Side-chain changes in a nanobody against a Rhizobium BON domain protein

The surface that this nanobody covers is a patch of strands and adjoining loops on a BON domain-containing protein from an unclassified Rhizobium. Glutamates lie there alongside hydrophobic side chains. All structures and binding effects described here are predicted by computation, and none is measured.

The target sequence, possibly a single domain of the protein: MFSSFIQSSKLVGATLVGAAESVSSAIAYGAGMEDAHIEVVEEAGTIFLEGTAPSVSVIEQAGEIARSIVGTHVCNLVRMP

The starting nanobody (VHH) sequence: QVQLQESGGGLVQAGSSLRLACAATGSDFESMSMGWYRQAPGKQRGMVAIISGGGSTFYADSVKGRFTISRDNAKNTVYLQMNSLKPEDTATYYCHAREFRPTPGGRIREHYWGQGTQVTVSS

Here is the predicted structure of the unmutated complex.
Amino acid sequence: MFSSFIQSSKLVGATLVGAAESVSSAIAYGAGMEDAHIEVVEEAGTIFLEGTAPSVSVIEQAGEIARSIVGTHVCNLVRMP
Amino acid sequence: QVQLQESGGGLVQAGSSLRLACAATGSDFESMSMGWYRQAPGKQRGMVAIISGGGSTFYADSVKGRFTISRDNAKNTVYLQMNSLKPEDTATYYCHAREFRPTPGGRIREHYWGQGTQVTVSS
């Protein structure tokens, strides 16, 4: 009855409450994230990823995880150590 | 200890271009994410553009396609090229730096602000 309704995930205003925690958990459970040290903060409706990761591919994976949850309002500032 | 100095603001006519610069001292510039925020009278300070230490860029929707952020790590300087200026772009523009680095037993996470430079766009 309802599974066909979901075409894409989109977070709007009030649904960003707690979004930083959801993104943080999803990154922490992501495969290959063991050596990443990433903090997630929300500022004025934008999700920021900060910290370090061992490779560009891990940095990009963290960004993909965040975008899958909150859409295009992600600033991925993670860097290599 | 990080100090940020903006320059390049002024009064220009709509449709003109302007380039802001922000020089940073006292920092490991290459590891910092640099950005520009702006504040008009009666409004909250809002993000305009951010450039990460790795060179990735992010823009507010209102400036996409008109503004370009860049950095010159040899000069410890971030730039904002502002094209097709509109009266709505009138604001004080603030340079901003985000420092995040691990330390023994923790990490440093700090934000630094410049004093601001005025941009006024008249019709």

Residues are numbered sequentially along each chain, without an antibody numbering scheme. Every change is made in the nanobody, and each mutant is built from and compared with the best design so far, initially the starting sequence.

Does the nanobody bind worse with threonine in place of Arg107?

Prediction: Yes, it binds worse. Arg107, in CDR3, lies against the target's Glu39 and forms a salt bridge with it. Threonine, short and uncharged, makes no lasting contact, which probably explains the loss. The target's Leu77 also gains contact with the nanobody's Ile50 and loses it with Arg98. Arginine stays.

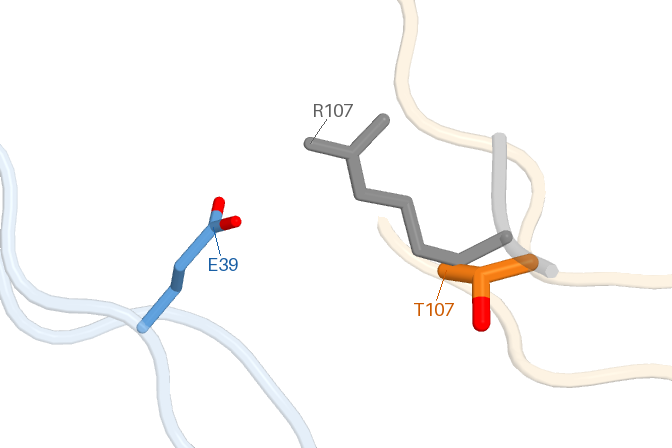
Threonine in place of Arg107 near the target's Glu39, with the old side chain gray, the new one orange and target residues blue. In every panel, a dashed line is a polar contact in that particular model; only those that persist from model to model count as bonds in the text.

Which way does binding move with threonine in place of Ser31, tyrosine in place of Ser33 and tyrosine in place of Arg107?

Prediction: Sharply downward. The two CDR1 serines rest against the target's Arg79 and Leu77, respectively, and the mutant cannot be placed reliably on the target. Crowding at position 33 and loss of Arg107's charge are plausible causes, but their effects cannot be separated. None of the changes is kept.

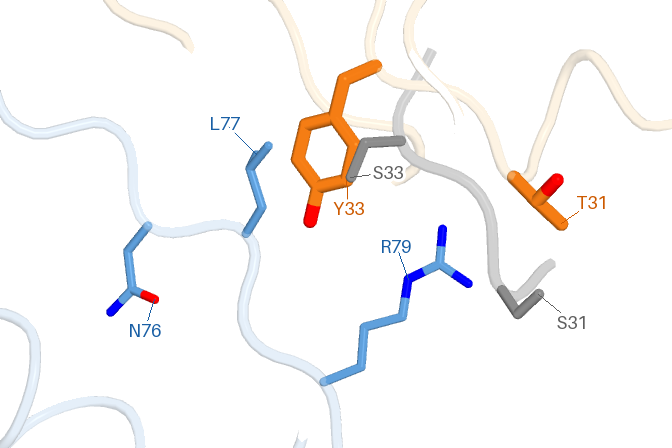
Tyrosine in place of Ser33 and threonine in place of Ser31, with the target's Asn76, Leu77 and Arg79.

What affinity change is expected with valine in place of Ile50, alanine in place of Ser52 and isoleucine in place of Phe100?

Prediction: A large decrease. In CDR2, Ile50 meets the target's Phe48 and Ser52 meets its Leu77. Phe100, in CDR3, covers the target's Glu39, Glu50 and Gly51 and shares a backbone hydrogen bond with Arg79. All the replacements are smaller and may leave gaps, but no dependable complex emerges to show which matters. The mutant is set aside.

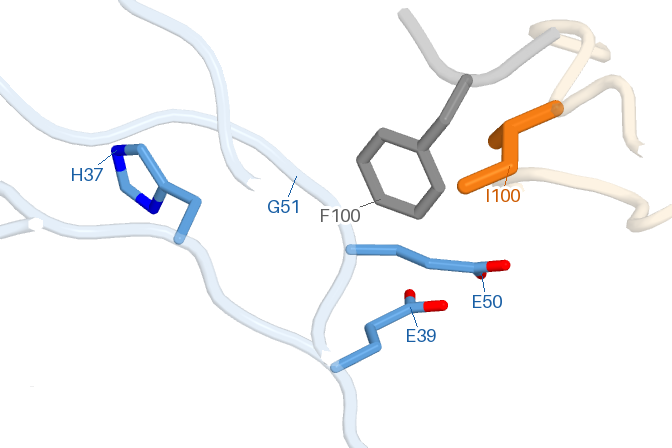
Isoleucine in place of Phe100, with the target's His37, Glu39, Glu50 and Gly51.

Is binding weaker with isoleucine in place of Phe58?

Prediction: Yes, far weaker. This CDR2 ring lies across the target's Cys75, Asn76 and Leu77, and without it the nanobody's position becomes uncertain. Isoleucine is also hydrophobic, so the site seems to need the breadth of a flat ring. Phenylalanine stays.

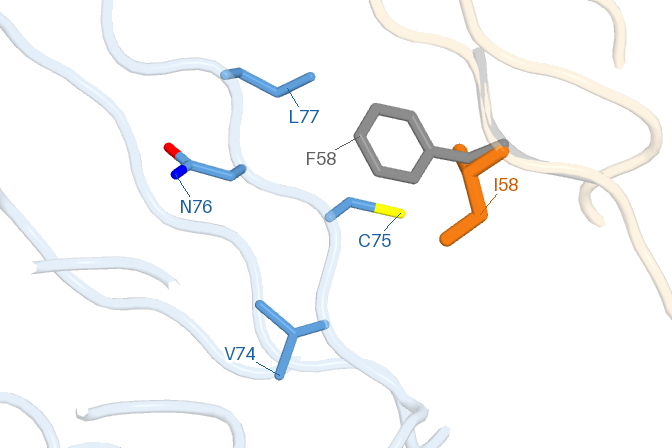
Isoleucine in place of Phe58, laid onto the earlier design's pose beside the target's Val74, Cys75, Asn76 and Leu77.

In which direction does binding shift with asparagine in place of Arg109?

Prediction: Steeply downward. Arg109, in CDR3, forms a salt bridge with the target's Glu39, and the mutant has no trustworthy binding arrangement. Asparagine can make hydrogen bonds but lacks the reach and positive charge that probably suit this acidic spot. Arginine is retained.

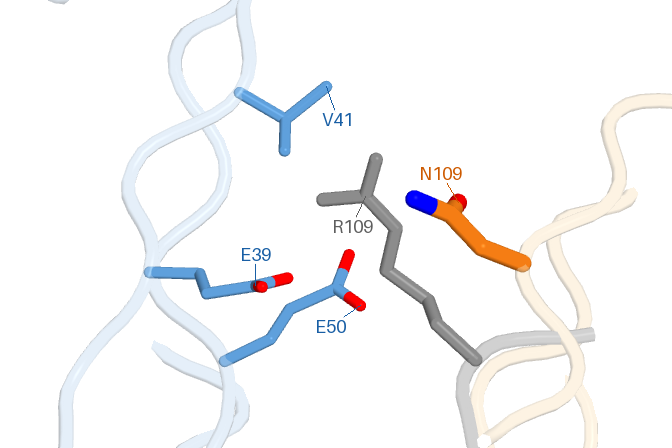
Asparagine in place of Arg109, with the target's Glu39, Val41 and Glu50.

What happens to affinity with valine in place of Phe58?

Prediction: It falls greatly, and again no reliable complex is found. Valine offers even less surface than isoleucine for covering the target's Cys75 to Leu77, which supports the inference that small branched side chains cannot stand in for the ring. The change is dropped.

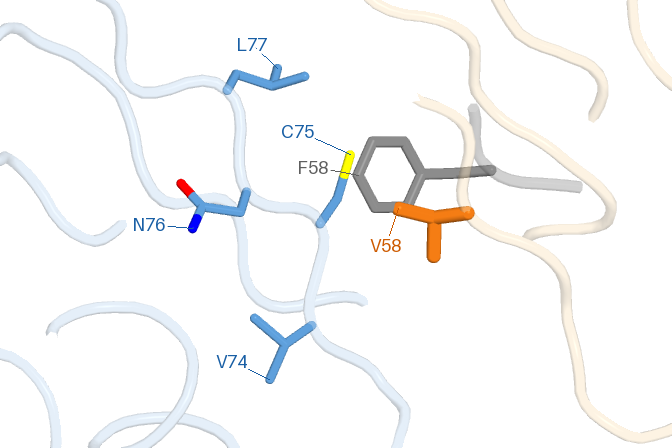
Valine in place of Phe58, with the target's Val74, Cys75, Asn76 and Leu77.

Is the nanobody a poorer binder with only valine in place of Ile50?

Prediction: Yes, it binds worse. Isoleucine reaches the target's Phe48, whereas valine, one carbon smaller, touches Leu77 instead. The nanobody's Arg98 also loses its contact with Leu77. In this sequence, the shorter side chain appears to loosen the hydrophobic packing. Isoleucine stays.

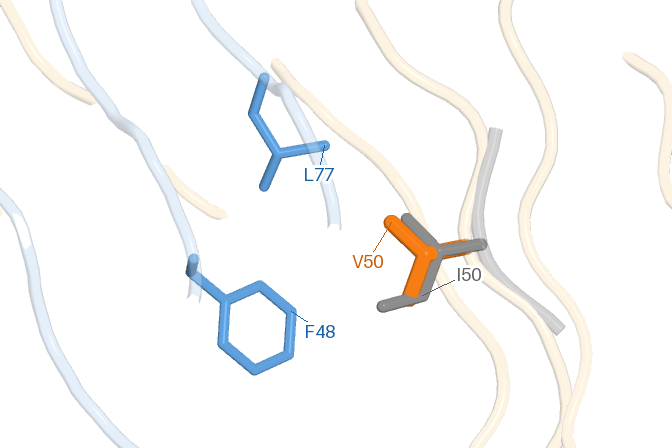
Valine in place of Ile50, with the target's Phe48 and Leu77.

Which way does binding go with glutamine in place of Arg107?

Prediction: Downward. Glutamine still lies against the target's Glu39, but a neutral hydrogen bond replaces the salt bridge. Taken with the threonine result, this suggests that the positive charge contributes something that contact alone does not. Arginine is kept.

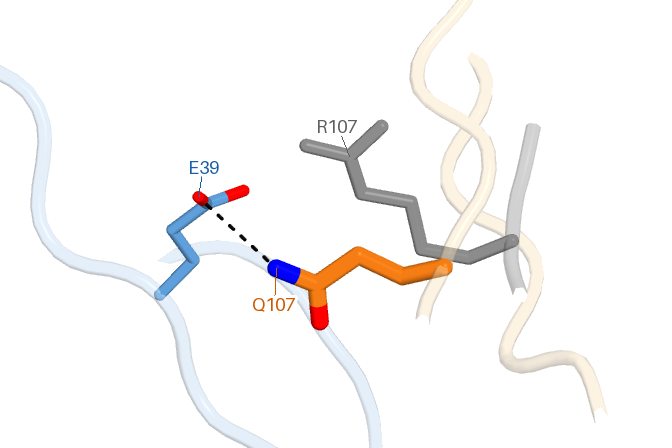
Glutamine in place of Arg107, with the target's Glu39.

How is affinity expected to change with methionine in place of Ser52?

Prediction: It decreases greatly. Serine sits against the target's Leu77, and the mutant finds no convincing fit. Methionine would ordinarily suit a leucine neighbour, so the likely problem is lack of room. Serine stays.

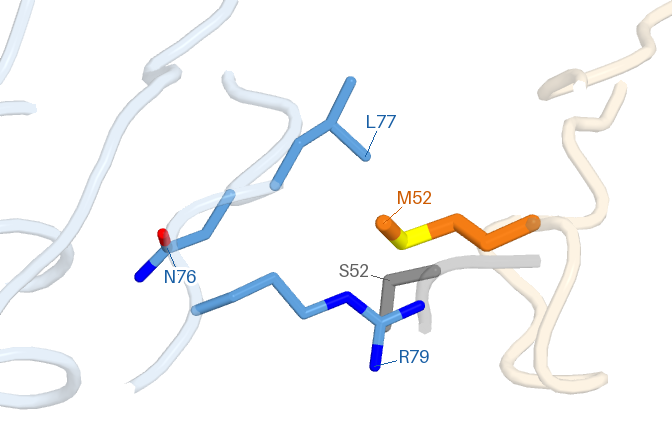
Methionine in place of Ser52, with the target's Asn76, Leu77 and Arg79.

Does binding suffer with serine in place of Gly53?

Prediction: No, it improves. This CDR2 glycine has no persistent contact with the target. Serine just brushes the target's Arg79, and the nanobody's Ile50 gains contact with Leu77. So light a touch hardly explains the gain, though serine, being less flexible than glycine, may also steady the loop. This mutant becomes the best design so far.

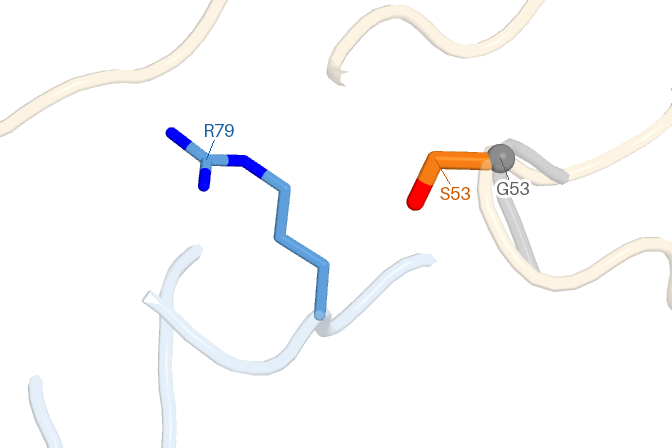
Serine in place of Gly53, with the target's Arg79.

In which direction does binding move with alanine in place of Ser33?

Prediction: Upward. Both side chains rest against the target's Leu77, and the nanobody's Ile50 now reaches Cys75 as well. Removing the hydroxyl leaves a small nonpolar group, probably a better partner for leucine. Alanine is carried forward along with Ser53.

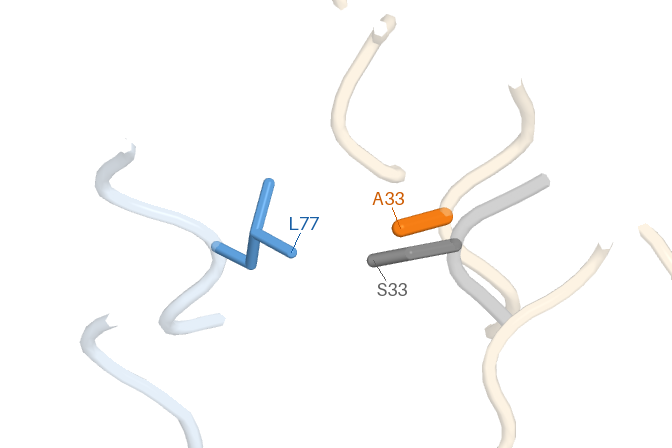
Alanine in place of Ser33, with the target's Leu77.

What affinity change follows from glutamate in place of Arg109?

Prediction: A large decrease. In the best design so far, Arg109 forms salt bridges with both Glu39 and Glu50 of the target. The mutant cannot be positioned with confidence. Glutamate would bring repulsion, but neutral asparagine also fares badly, so losing the arginine may be damaging enough. Arg109 stays.

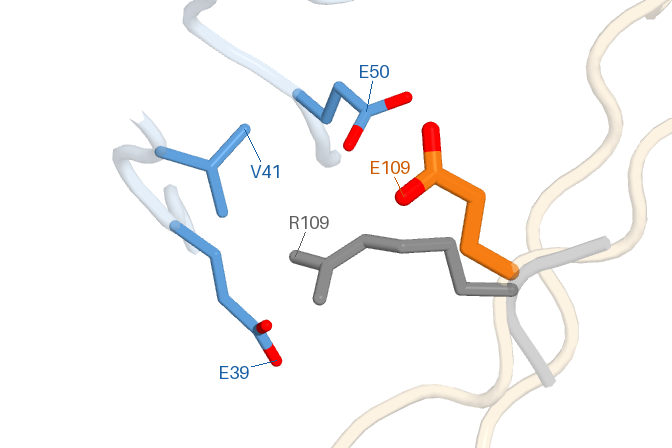
Glutamate in place of Arg109, laid onto the earlier design's pose beside the target's Glu39, Val41 and Glu50.

Is binding worse with leucine in place of Ile50, tyrosine in place of Arg98 and arginine in place of His111?

Prediction: Yes, much worse, with no dependable complex. Ile50 contacts the target's Phe48, Cys75 and Leu77. In CDR3, Arg98 forms salt bridges with the target's Glu43 and Glu50 and lies against Phe48 and Leu77, while His111 only grazes Glu43. Losing Arg98, which serves both the acidic and hydrophobic regions, is a plausible cause, but that change is not tested alone. All three are discarded.

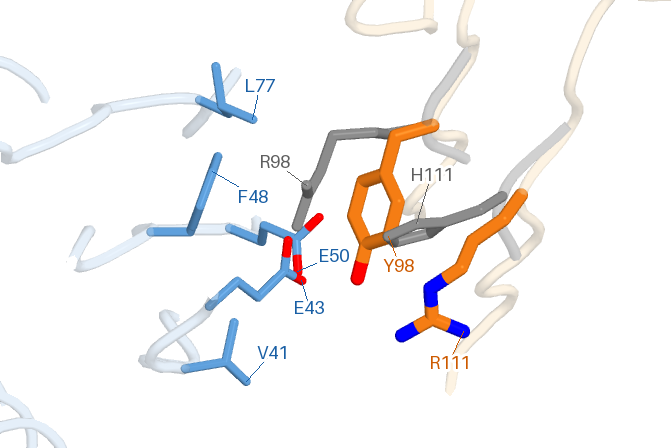
Tyrosine in place of Arg98 and arginine in place of His111, laid onto the earlier design's pose beside the target's Val41, Glu43, Phe48, Glu50 and Leu77.

Which way does binding shift with valine in place of Ile50, now that Ala33 and Ser53 are present?

Prediction: Neither way to any real extent. Valine keeps contact with the target's Leu77 but gives up Phe48 and Cys75. The same change was harmful earlier, so its cost seems to depend on the surrounding residues. This time the nanobody's Arg98 stays against Leu77, which may be part of the difference. With nothing gained, isoleucine stays.

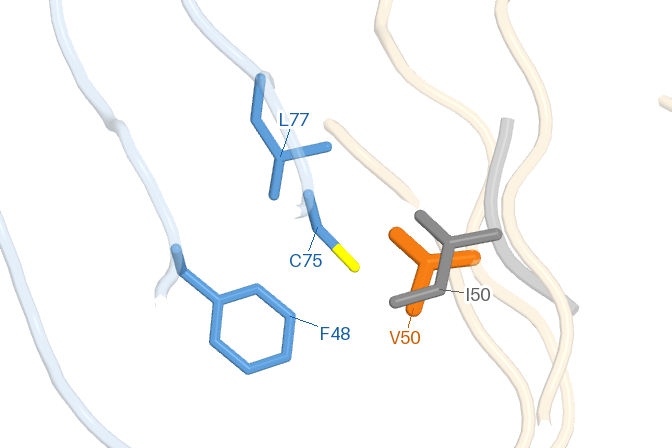
Valine in place of Ile50, with the target's Phe48, Cys75 and Leu77.

What is the expected effect on affinity of glutamine in place of Ser52?

Prediction: A large decrease. Serine's contact with the target's Leu77 gives way to a complex too uncertain to interpret. Polar glutamine and nonpolar methionine fare alike, pointing to size as their shared problem. Serine is retained.

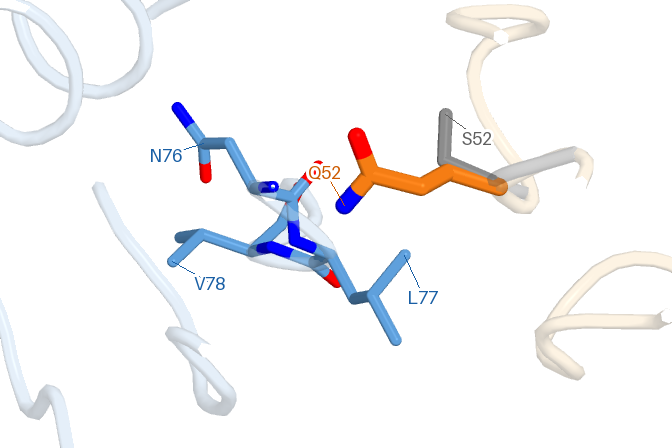
Glutamine in place of Ser52, laid onto the earlier design's pose beside the target's Asn76, Leu77 and Val78.

Does the nanobody bind less well with asparagine in place of Ser31?

Prediction: No, it binds about the same. Asparagine keeps the contact with the target's Arg79 and adds a backbone hydrogen bond with it. That bond may do little more than replace one to water. Serine stays.

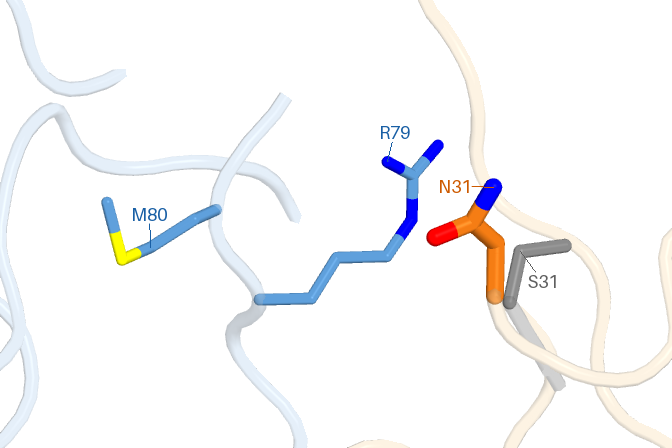
Asparagine in place of Ser31, with the target's Arg79 and Met80.

In which direction does binding go with leucine in place of Met34, tyrosine in place of Phe58 and leucine in place of Phe100?

Prediction: Upward. Position 34, in CDR1, has no lasting target contact before or after. Tyr58 keeps a ring against the target's Cys75 and Asn76, trades Leu77 for Val74 and hydrogen bonds to the backbone of Asn76. Leu100 still meets the target's Glu39 and Glu50 but loses Gly51 and the bond with Arg79.

Elsewhere, the nanobody's Arg107 now lies against the target's His37 and hydrogen bonds to its backbone, Arg109 gains the target's Val41, and Ile50 loses Cys75. A ring that can also hydrogen bond may suit position 58, but no single change can be credited. All three are kept.

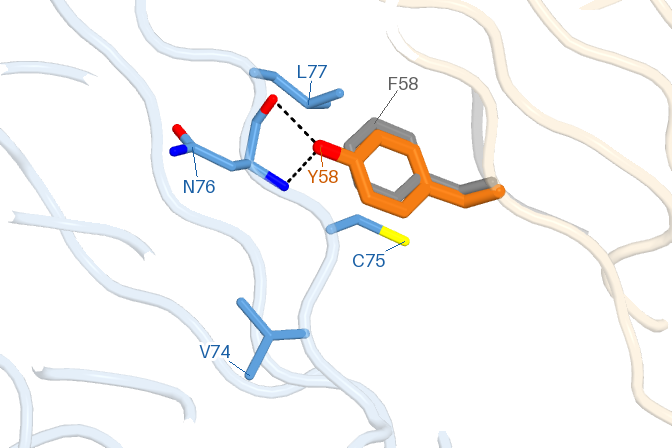
Tyrosine in place of Phe58, with the target's Val74, Cys75, Asn76 and Leu77.

This mutant is the best design overall, carrying Ala33, Leu34, Ser53, Tyr58 and Leu100. It is predicted to bind far better than the starting nanobody, and its interface is modelled with confidence.

The final sequence: QVQLQESGGGLVQAGSSLRLACAATGSDFESMALGWYRQAPGKQRGMVAIISSGGSTYYADSVKGRFTISRDNAKNTVYLQMNSLKPEDTATYYCHARELRPTPGGRIREHYWGQGTQVTVSS

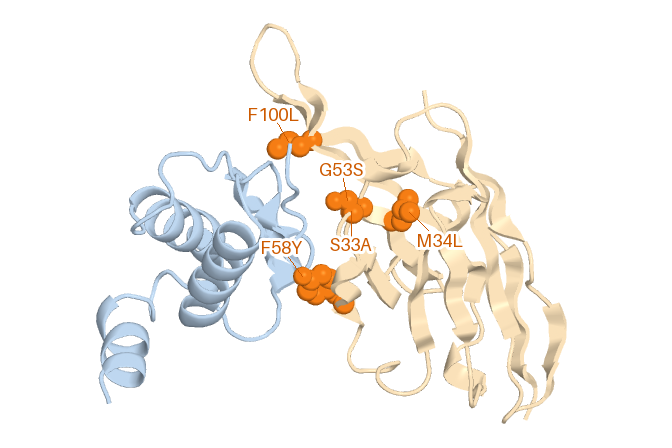
The whole final complex, with the target pale blue, the nanobody pale orange and the side chains that differ from the start as orange spheres.

Against this target, the predictions favor long, positively charged side chains facing the glutamates. The nanobody's Arg98 pairs with the target's Glu43 and Glu50, and Arg109 with Glu39 and Glu50. Arginine is also preferred at 107, although its partner in the final design is the target's His37 rather than Glu39.

Around the target's Phe48 and Val74 to Leu77, the predictions favor a close fit: an aromatic ring at nanobody position 58, isoleucine at 50 (valine is tolerated in one setting), alanine at 33 and a small serine at 52. Near the target's Arg79, serine is preferred to glycine at nanobody position 53, and serine or asparagine serves at 31. Leucine is acceptable at 100, at least with its accompanying changes. The predictions argue against neutral or acidic replacements for Arg109, neutral ones for Arg107, small branched side chains at 58 and long ones at 52.